# A nanobody against a STAS-like domain protein

The target is a STAS-like domain-containing protein from Alteromonadales.

Target sequence: MSEGIMEYKINLAKDFSEFPFGRYKDTDGEFTGEAFREDHLRPILIKIKSEDTLLIDLADVAIGIGSSFLNESFAGAVKKGYIDKESFLKILKIKCDDDLYEKEIKEYIIDATMNKNARS

Starting nanobody (both chains are numbered sequentially, without an antibody scheme): QVQLVESGGALVQPGGSLRLSCAASGFTLKRGVLRWYRQAPGKEREWVAGMIASEGTASYEDSVKGRFTISRDDARNTVYLQMNSLKPEDTAVYYCNVLRGGSYWGQGTQVTVSS

The predicted pose of the binder on its target:
Amino acid sequence: MSEGIMEYKINLAKDFSEFPFGRYKDTDGEFTGEAFREDHLRPILIKIKSEDTLLIDLADVAIGIGSSFLNESFAGAVKKGYIDKESFLKILKIKCDDDLYEKEIKEYIIDATMNKNARS
Amino acid sequence: QVQLVESGGALVQPGGSLRLSCAASGFTLKRGVLRWYRQAPGKEREWVAGMIASEGTASYEDSVKGRFTISRDDARNTVYLQMNSLKPEDTAVYYCNVLRGGSYWGQGTQVTVSS
């Protein structure tokens, strides 16, 4: 089952926005956590295997990345049922100058619970 | 114990149709990501179609869009892949996969499209 291992990559600044901000498209502008989740994360998460990786490169973002953005994008993916938290923690890699964002993102994923349109 | 069992693979003529089934036991298919992959001789396994169980939303590889349809029968705990307008390049072993707290694979079912 190791054939066809993929390494997916997203550079937040280059592929989405140098100035990601806020949570929801309808209240916080264009480059929100909801927008990143729906337009960049979701298409990869629907096909990513447990042996693949998804590298999120945060190094080029011009300003600090807010907690609302990180929570809505990454924890939001778990809450919407796009990926379970165990699988997400296994495949997700964060590239940044320090590991504070990585720790914050992983804490949001761990604390997430699937809601709304998801039934078990 | 979790199991996925594929069935429905066959030899068919180009232009033909097949429906593959993947019966799940040990968990429900109401959560997770439901997928079909395929592996042709000498090639890497590739993603074909997927469905986010909580939404029922389907997505497809470009080469199969309009020809293949992923669907789910909750009562039978089974996921399907309807394959229409089959081409020789669709020849492969087709694998069912579910991502939910881990990755679960079936054993595969052979589809051969040949004149």

Every structure and ranking here is computed, so all statements about binding are predictions, not measurements.

## CDR2 and the middle of the binding face

What does S54→L do in the binder's CDR2? The mutant ranks higher than the starting design and becomes the reference. Serine hydrogen-bonds to the backbone of target K80 and rests against A118, whereas leucine lies against target M114 and K116. Nonpolar contact with methionine and the carbon chain of lysine probably outweighs the lost bond.

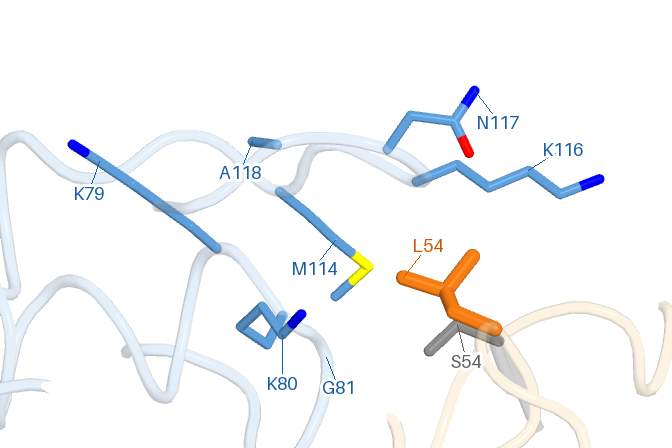
S54→L beside target K80, M114, K116 and A118, with the old side chain in gray, the new one in orange and target residues in blue. Only one of the repeated predictions is pictured each time, with dashes for its possible hydrogen bonds; the text counts only contacts that most of the models share.

How do R35→T and S103→R fare together? They rank far lower than the reference, with no reliable binding pose. Binder R35, in CDR1, hydrogen-bonds to the backbone of target I48, a reach that threonine probably lacks. Binder S103, in CDR3, only grazes target S50, and arginine adds bulk and charge there. Either swap could be responsible.

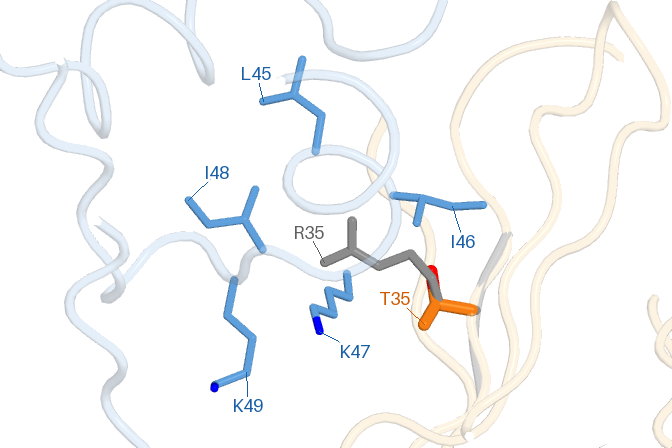
R35→T laid onto the reference pose, beside target L45 to K49.

What about V33→M with S103→Y? This mutant also ranks much lower, and its placement on the target is uncertain. Binder V33, in CDR1, sits against target I46 and Y82, where the longer methionine may not fit. Tyrosine greatly enlarges the side chain near target S50, however, so the two effects cannot be separated.

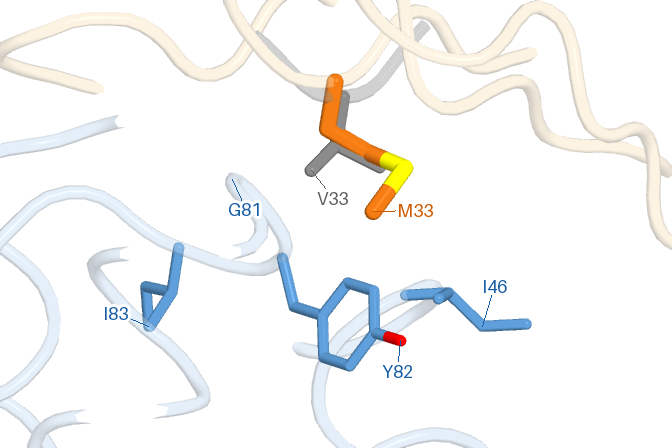
V33→M beside target I46, G81, Y82 and I83.

Where does T57→Q with L99→Y land? It ranks far below the reference, without a dependable pose. In the reference, T57 in CDR2 hydrogen-bonds to target R42, and L99 in CDR3 nestles against target I83 and S87. Glutamine moves the polar group farther out and tyrosine puts a rigid ring in leucine's place, so either could upset the fit.

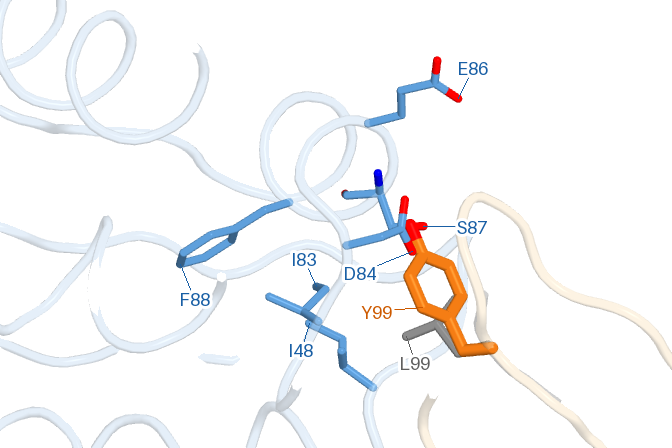
L99→Y laid onto the reference pose, near target I83, D84 and S87.

## CDR3 and the target loop around S50

How does the design respond to T57→S and S103→T? It ranks far higher, and both swaps enter the reference. Binder S57 keeps the hydrogen bond to target R42. Where S103 only skimmed target S50, T103 forms hydrogen bonds involving both backbones and the S50 side chain. Threonine keeps serine's hydroxyl, and its branch may steady the loop.

Elsewhere, binder R35 gains a bond to the backbone of target L45, binder S59 bonds to target R42, and binder L99 reaches target S50, while binder Y37 loses its packing against target K49. The local change is greatest at 103, but the gain belongs to the pair.

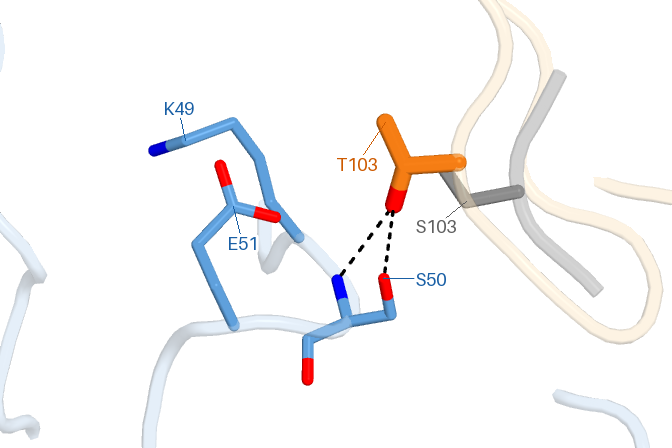
S103→T beside target K49, S50 and E51.

What follows from G102→K and T103→Y? The mutant ranks far lower than the new reference, although it still has a defined pose. Binder G102 lightly brushes target S50 and S87, and lysine finds no lasting partner. Y103 bonds to the backbone of target I48 and lies against K49, S50 and S87, but threonine's hydrogen bonds to S50 are gone. The wider contact may be a poor trade for those bonds, and losing glycine may also strain the loop.

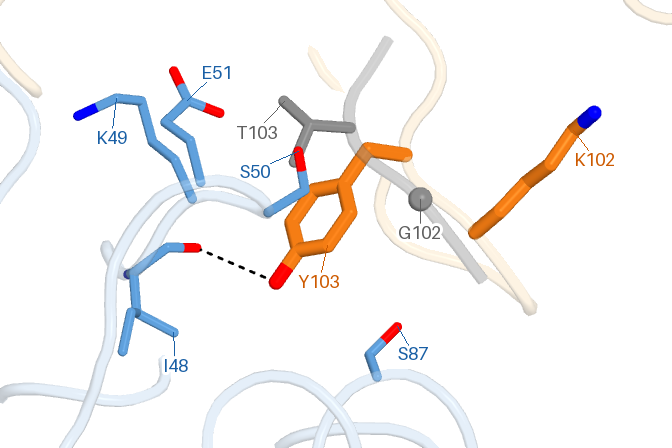
T103→Y and G102→K near target I48, K49, S50 and S87.

## Around CDR1 and CDR2

What is the effect of L29→V with A58→T? The ranking is about level, so the reference stays. Neither leucine nor valine at 29 in CDR1 holds a contact with the target. In CDR2, A58 just reaches target R42, and threonine adds only a faint touch on I46. Binder S59 loses its bond to target R42 while binder T103 gains contact with target K49, and these small shifts may offset each other.

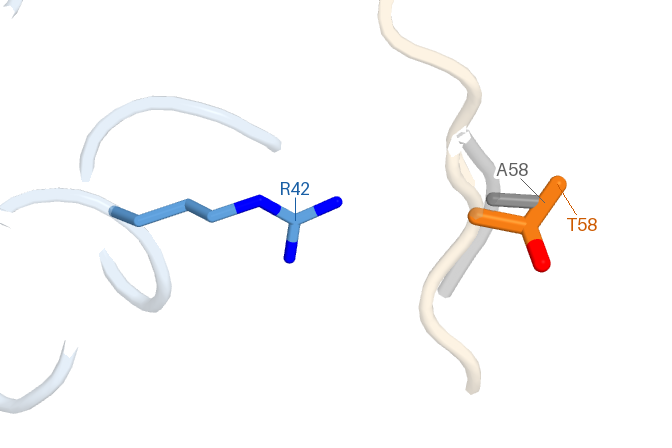
A58→T near target R42.

How does M51→V with L54→I compare? It ranks lower and is set aside. Binder position 51 makes only glancing contact with target I46 either way. L54 spans target K80, G81, M114 and K116, but isoleucine keeps only M114. Branching closer to the backbone may suit this patch less well, though valine at 51 could also change how CDR2 is supported.

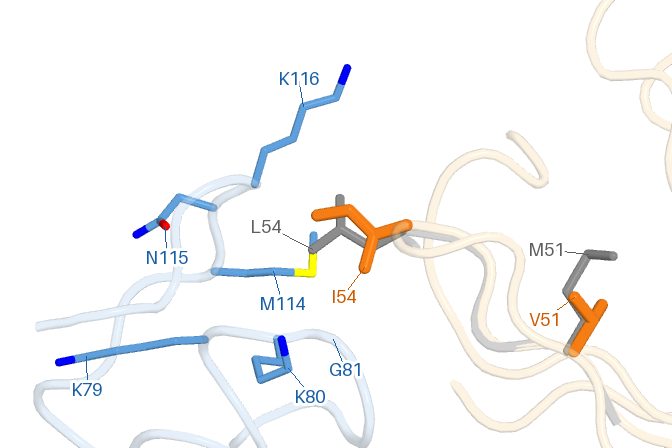
L54→I and M51→V, with target K80, G81, M114 and K116.

What happens with R35→L and L99→F? The pair ranks far lower, and no trustworthy pose emerges. In the reference, R35 hydrogen-bonds to the backbone of target L45, I46 and I48 and lies along K47. Arginine's hydrogen-bond donors suit the carbonyls exposed at the end of a helix, and leucine's side chain has none. Phenylalanine may also crowd the space that L99 fills between target S50 and I83.

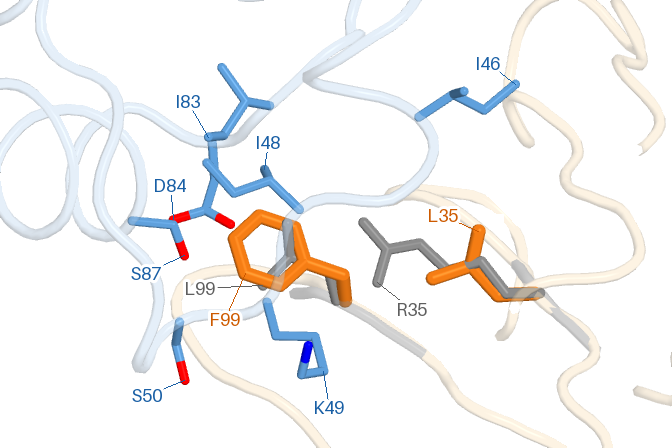
L99→F and R35→L laid onto the reference pose, near target I46, I48, S50 and I83.

And L54→H together with G101→P? The result ranks well below the reference, with the pose left unresolved. Histidine brings a polar ring to the patch that L54 covers around target M114. In CDR3, the backbone of G101 hydrogen-bonds to target D84, and proline both removes the backbone NH and restricts the loop's shape. Both are plausible causes.

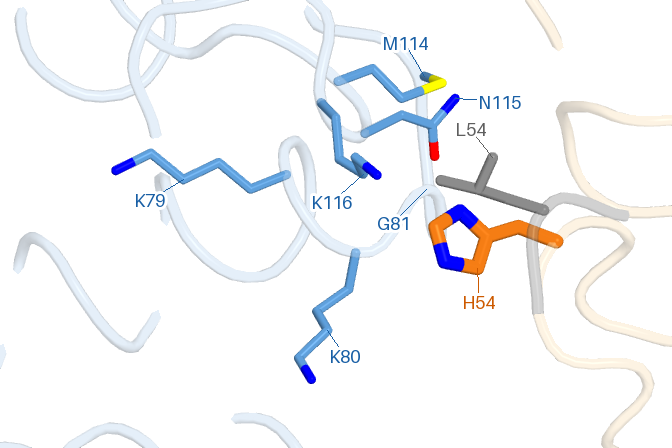
L54→H beside target K80, G81, M114 and K116.

Where do R35→N and G102→D leave the design? It ranks far lower and cannot be placed reliably. Asparagine can donate hydrogen bonds, but is probably too short to reach the target backbone from L45 to I48 as arginine does. Aspartate adds a charged side chain at binder 102, close to target S50 and S87, and may share the blame.

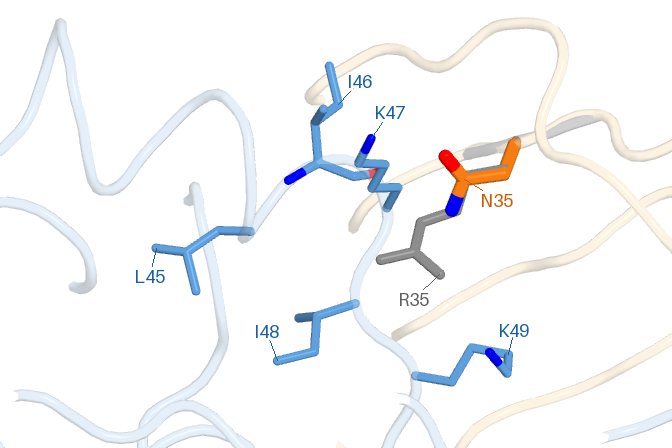
R35→N laid onto the reference pose, beside target L45 to K49.

What comes of R35→Q with A58→Q? Again the mutant ranks much lower, with no convincing pose. Glutamine at 35 is longer than asparagine but still lacks arginine's reach and charge toward the target carbonyls. Binder A58 has only marginal contact with target R42, which makes 35 the likelier cause without ruling out 58.

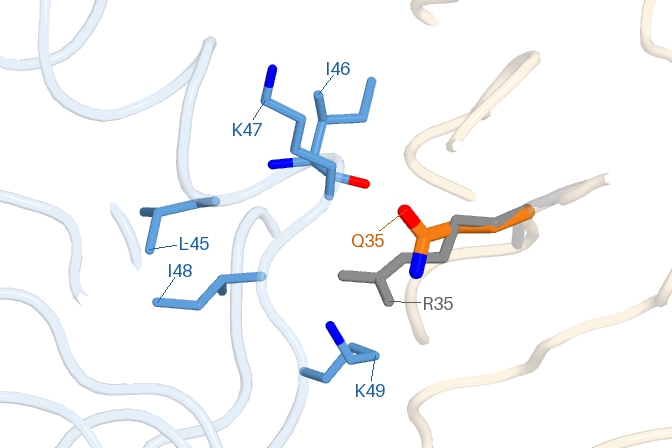
R35→Q laid onto the reference pose, beside target L45 to K49.

How does R35→D with I52→Y turn out? It too ranks far lower and has no settled pose. Aspartate cannot donate to the carbonyls that R35 engages, and its negative charge should repel them. Binder I52, in CDR2, fits against target I46 and Y82, where tyrosine may be too large. Every replacement of R35 so far goes with a large drop, though each comes with a second swap.

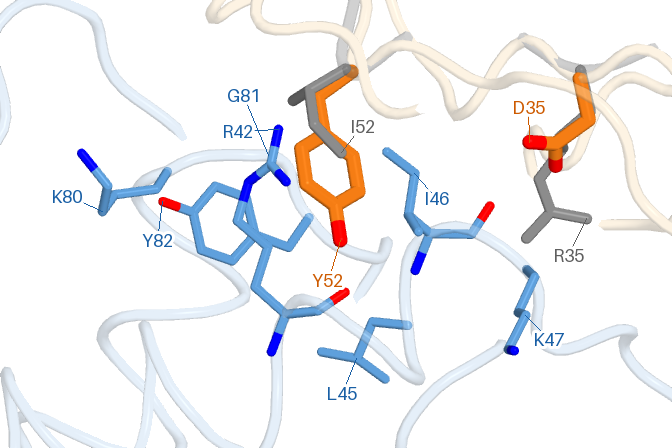
I52→Y and R35→D laid onto the reference pose, near target L45, I46, K47 and Y82.

## Loop margins and the CDR3 contacts

What do A53→G and R100→K bring? The mutant ranks higher and becomes the reference, carrying both swaps forward. Binder 53 has no persistent target contact before or after. At binder 100, arginine skims target D84, and lysine skims D84 and S87. Nearby, binder L54 gains target N115 and binder T103 gains target K49, while binder E55 loses its contacts with target Y82. These changes do not clearly explain the gain, though a subtle adjustment of the loops is possible.

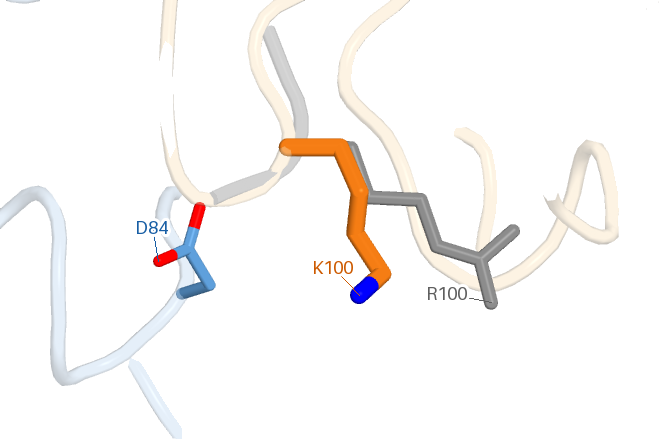
R100→K near target D84.

What about G32→A with A58→T? This combination ranks lower than the updated reference. Binder 32, in CDR1, stays out of steady contact, and 58 remains at the fringe of target R42. Binder G53 and L54 gain backbone bonds to target G81 and K80, respectively, but binder S59 loses its bond to R42. That bond also disappears in the earlier A58→T mutant, which ranks about level, so its loss alone is an unconvincing explanation. Alanine at 32 may alter the loop's shape.

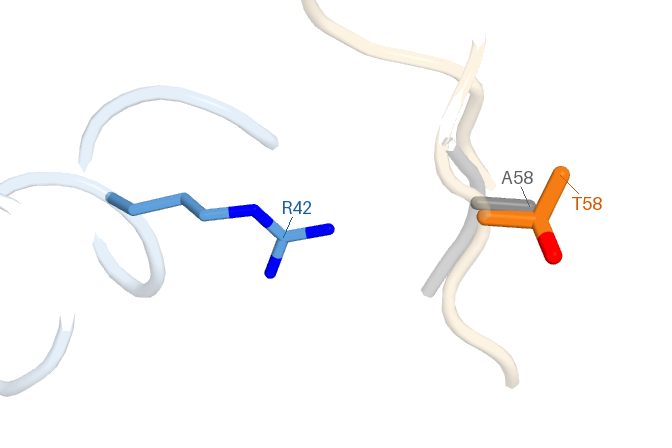
A58→T near target R42.

How does L29→V do on its own? It ranks about the same as the reference and is not kept. Neither side chain engages the target steadily. Elsewhere, binder R31 and E55 gain hydrogen bonds to target N115 and Y82, respectively, and binder L54 trades target G81 for N117. Such shifts can evidently occur without moving the ranking.

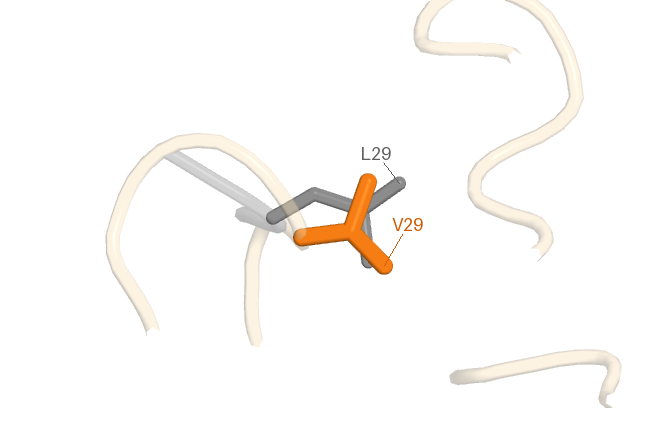
L29→V, with no target residue close enough to be drawn.

What does T103→L do by itself? It ranks far lower, and the pose becomes unreliable. Binder T103 rests against target K49 and hydrogen-bonds with both the backbone and side chain of S50. Leucine has no hydroxyl and takes more room. This lone swap shows that the position matters, probably because the target loop suits a compact, polar partner.

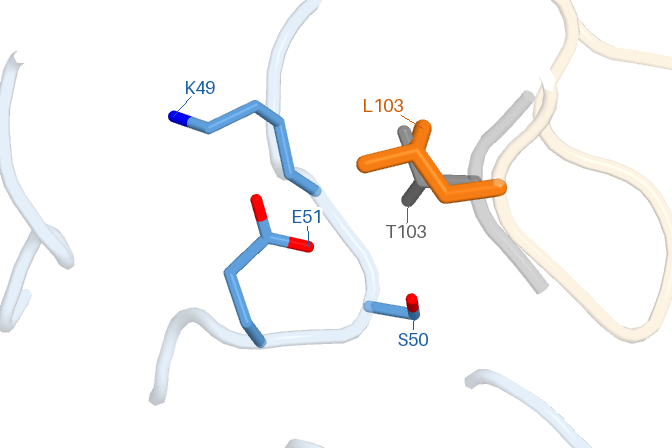
T103→L laid onto the reference pose, beside target K49, S50 and E51.

What is the result of L99→N? The mutant ranks lower, leaving the reference unchanged. Binder L99 fits against target S50, I83 and S87, whereas asparagine only brushes I48, S50, D84 and S87 and loses I83. Binder W47 also loses target I46, and binder I52 and L54 lose target G81. A polar amide seems a poor substitute for leucine's nonpolar surface beside I83.

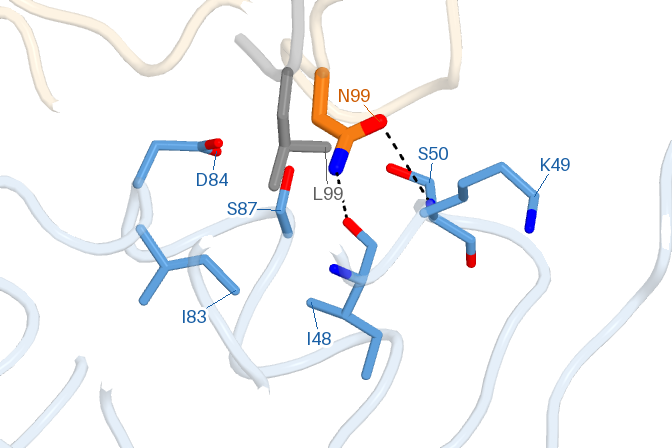
L99→N near target I48, S50, I83, D84 and S87.

## What this target wants from a binder

The best design carries A53→G, S54→L, T57→S, R100→K and S103→T. It ranks far higher than the starting nanobody, and its interface is predicted with confidence.

Its sequence is: QVQLVESGGALVQPGGSLRLSCAASGFTLKRGVLRWYRQAPGKEREWVAGMIGLEGSASYEDSVKGRFTISRDDARNTVYLQMNSLKPEDTAVYYCNVLKGGTYWGQGTQVTVSS

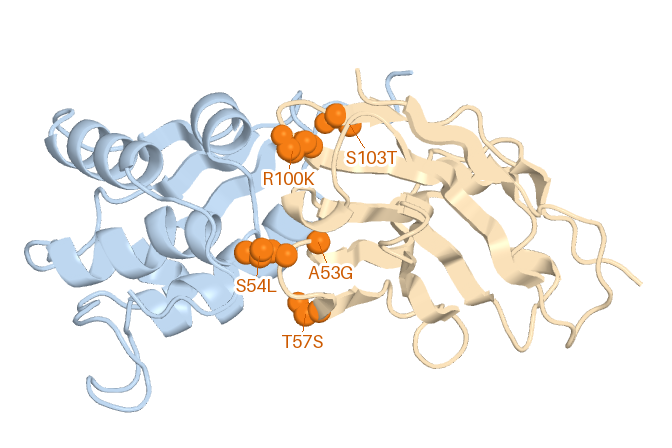
The final complex, with the target in pale blue, the binder in pale orange and side chains that differ from the start as orange spheres.

The predictions favor hydrogen-bonding partners along the target's L45 to S50 stretch. Arginine at binder 35 reaches the backbone of target L45, I46 and I48, although its importance is inferred only from paired swaps. Threonine at binder 103 bonds with target S50. Binder Y37, W47 and W105 add framework support at target I46, K47 and K49.

They also favor medium-sized nonpolar side chains at the packing sites: leucine at binder 54 against target K80, G81, M114 and N115, and leucine at binder 99 against target I83. Both preferences have support from single swaps. Binder V33 and I52 cover target I46. Around these, binder S57 and S59 bond to target R42, binder E55 forms a salt bridge with target K80, and the backbone of binder G101 bonds to target D84 and S87.

The clearest changes to avoid are leucine at binder 103 and asparagine at 99. With less certainty, because the swaps come in pairs, the predictions also disfavor replacing binder R35, enlarging 33, 52, 99 or 103, and giving up the glycines at 32, 101 and 102.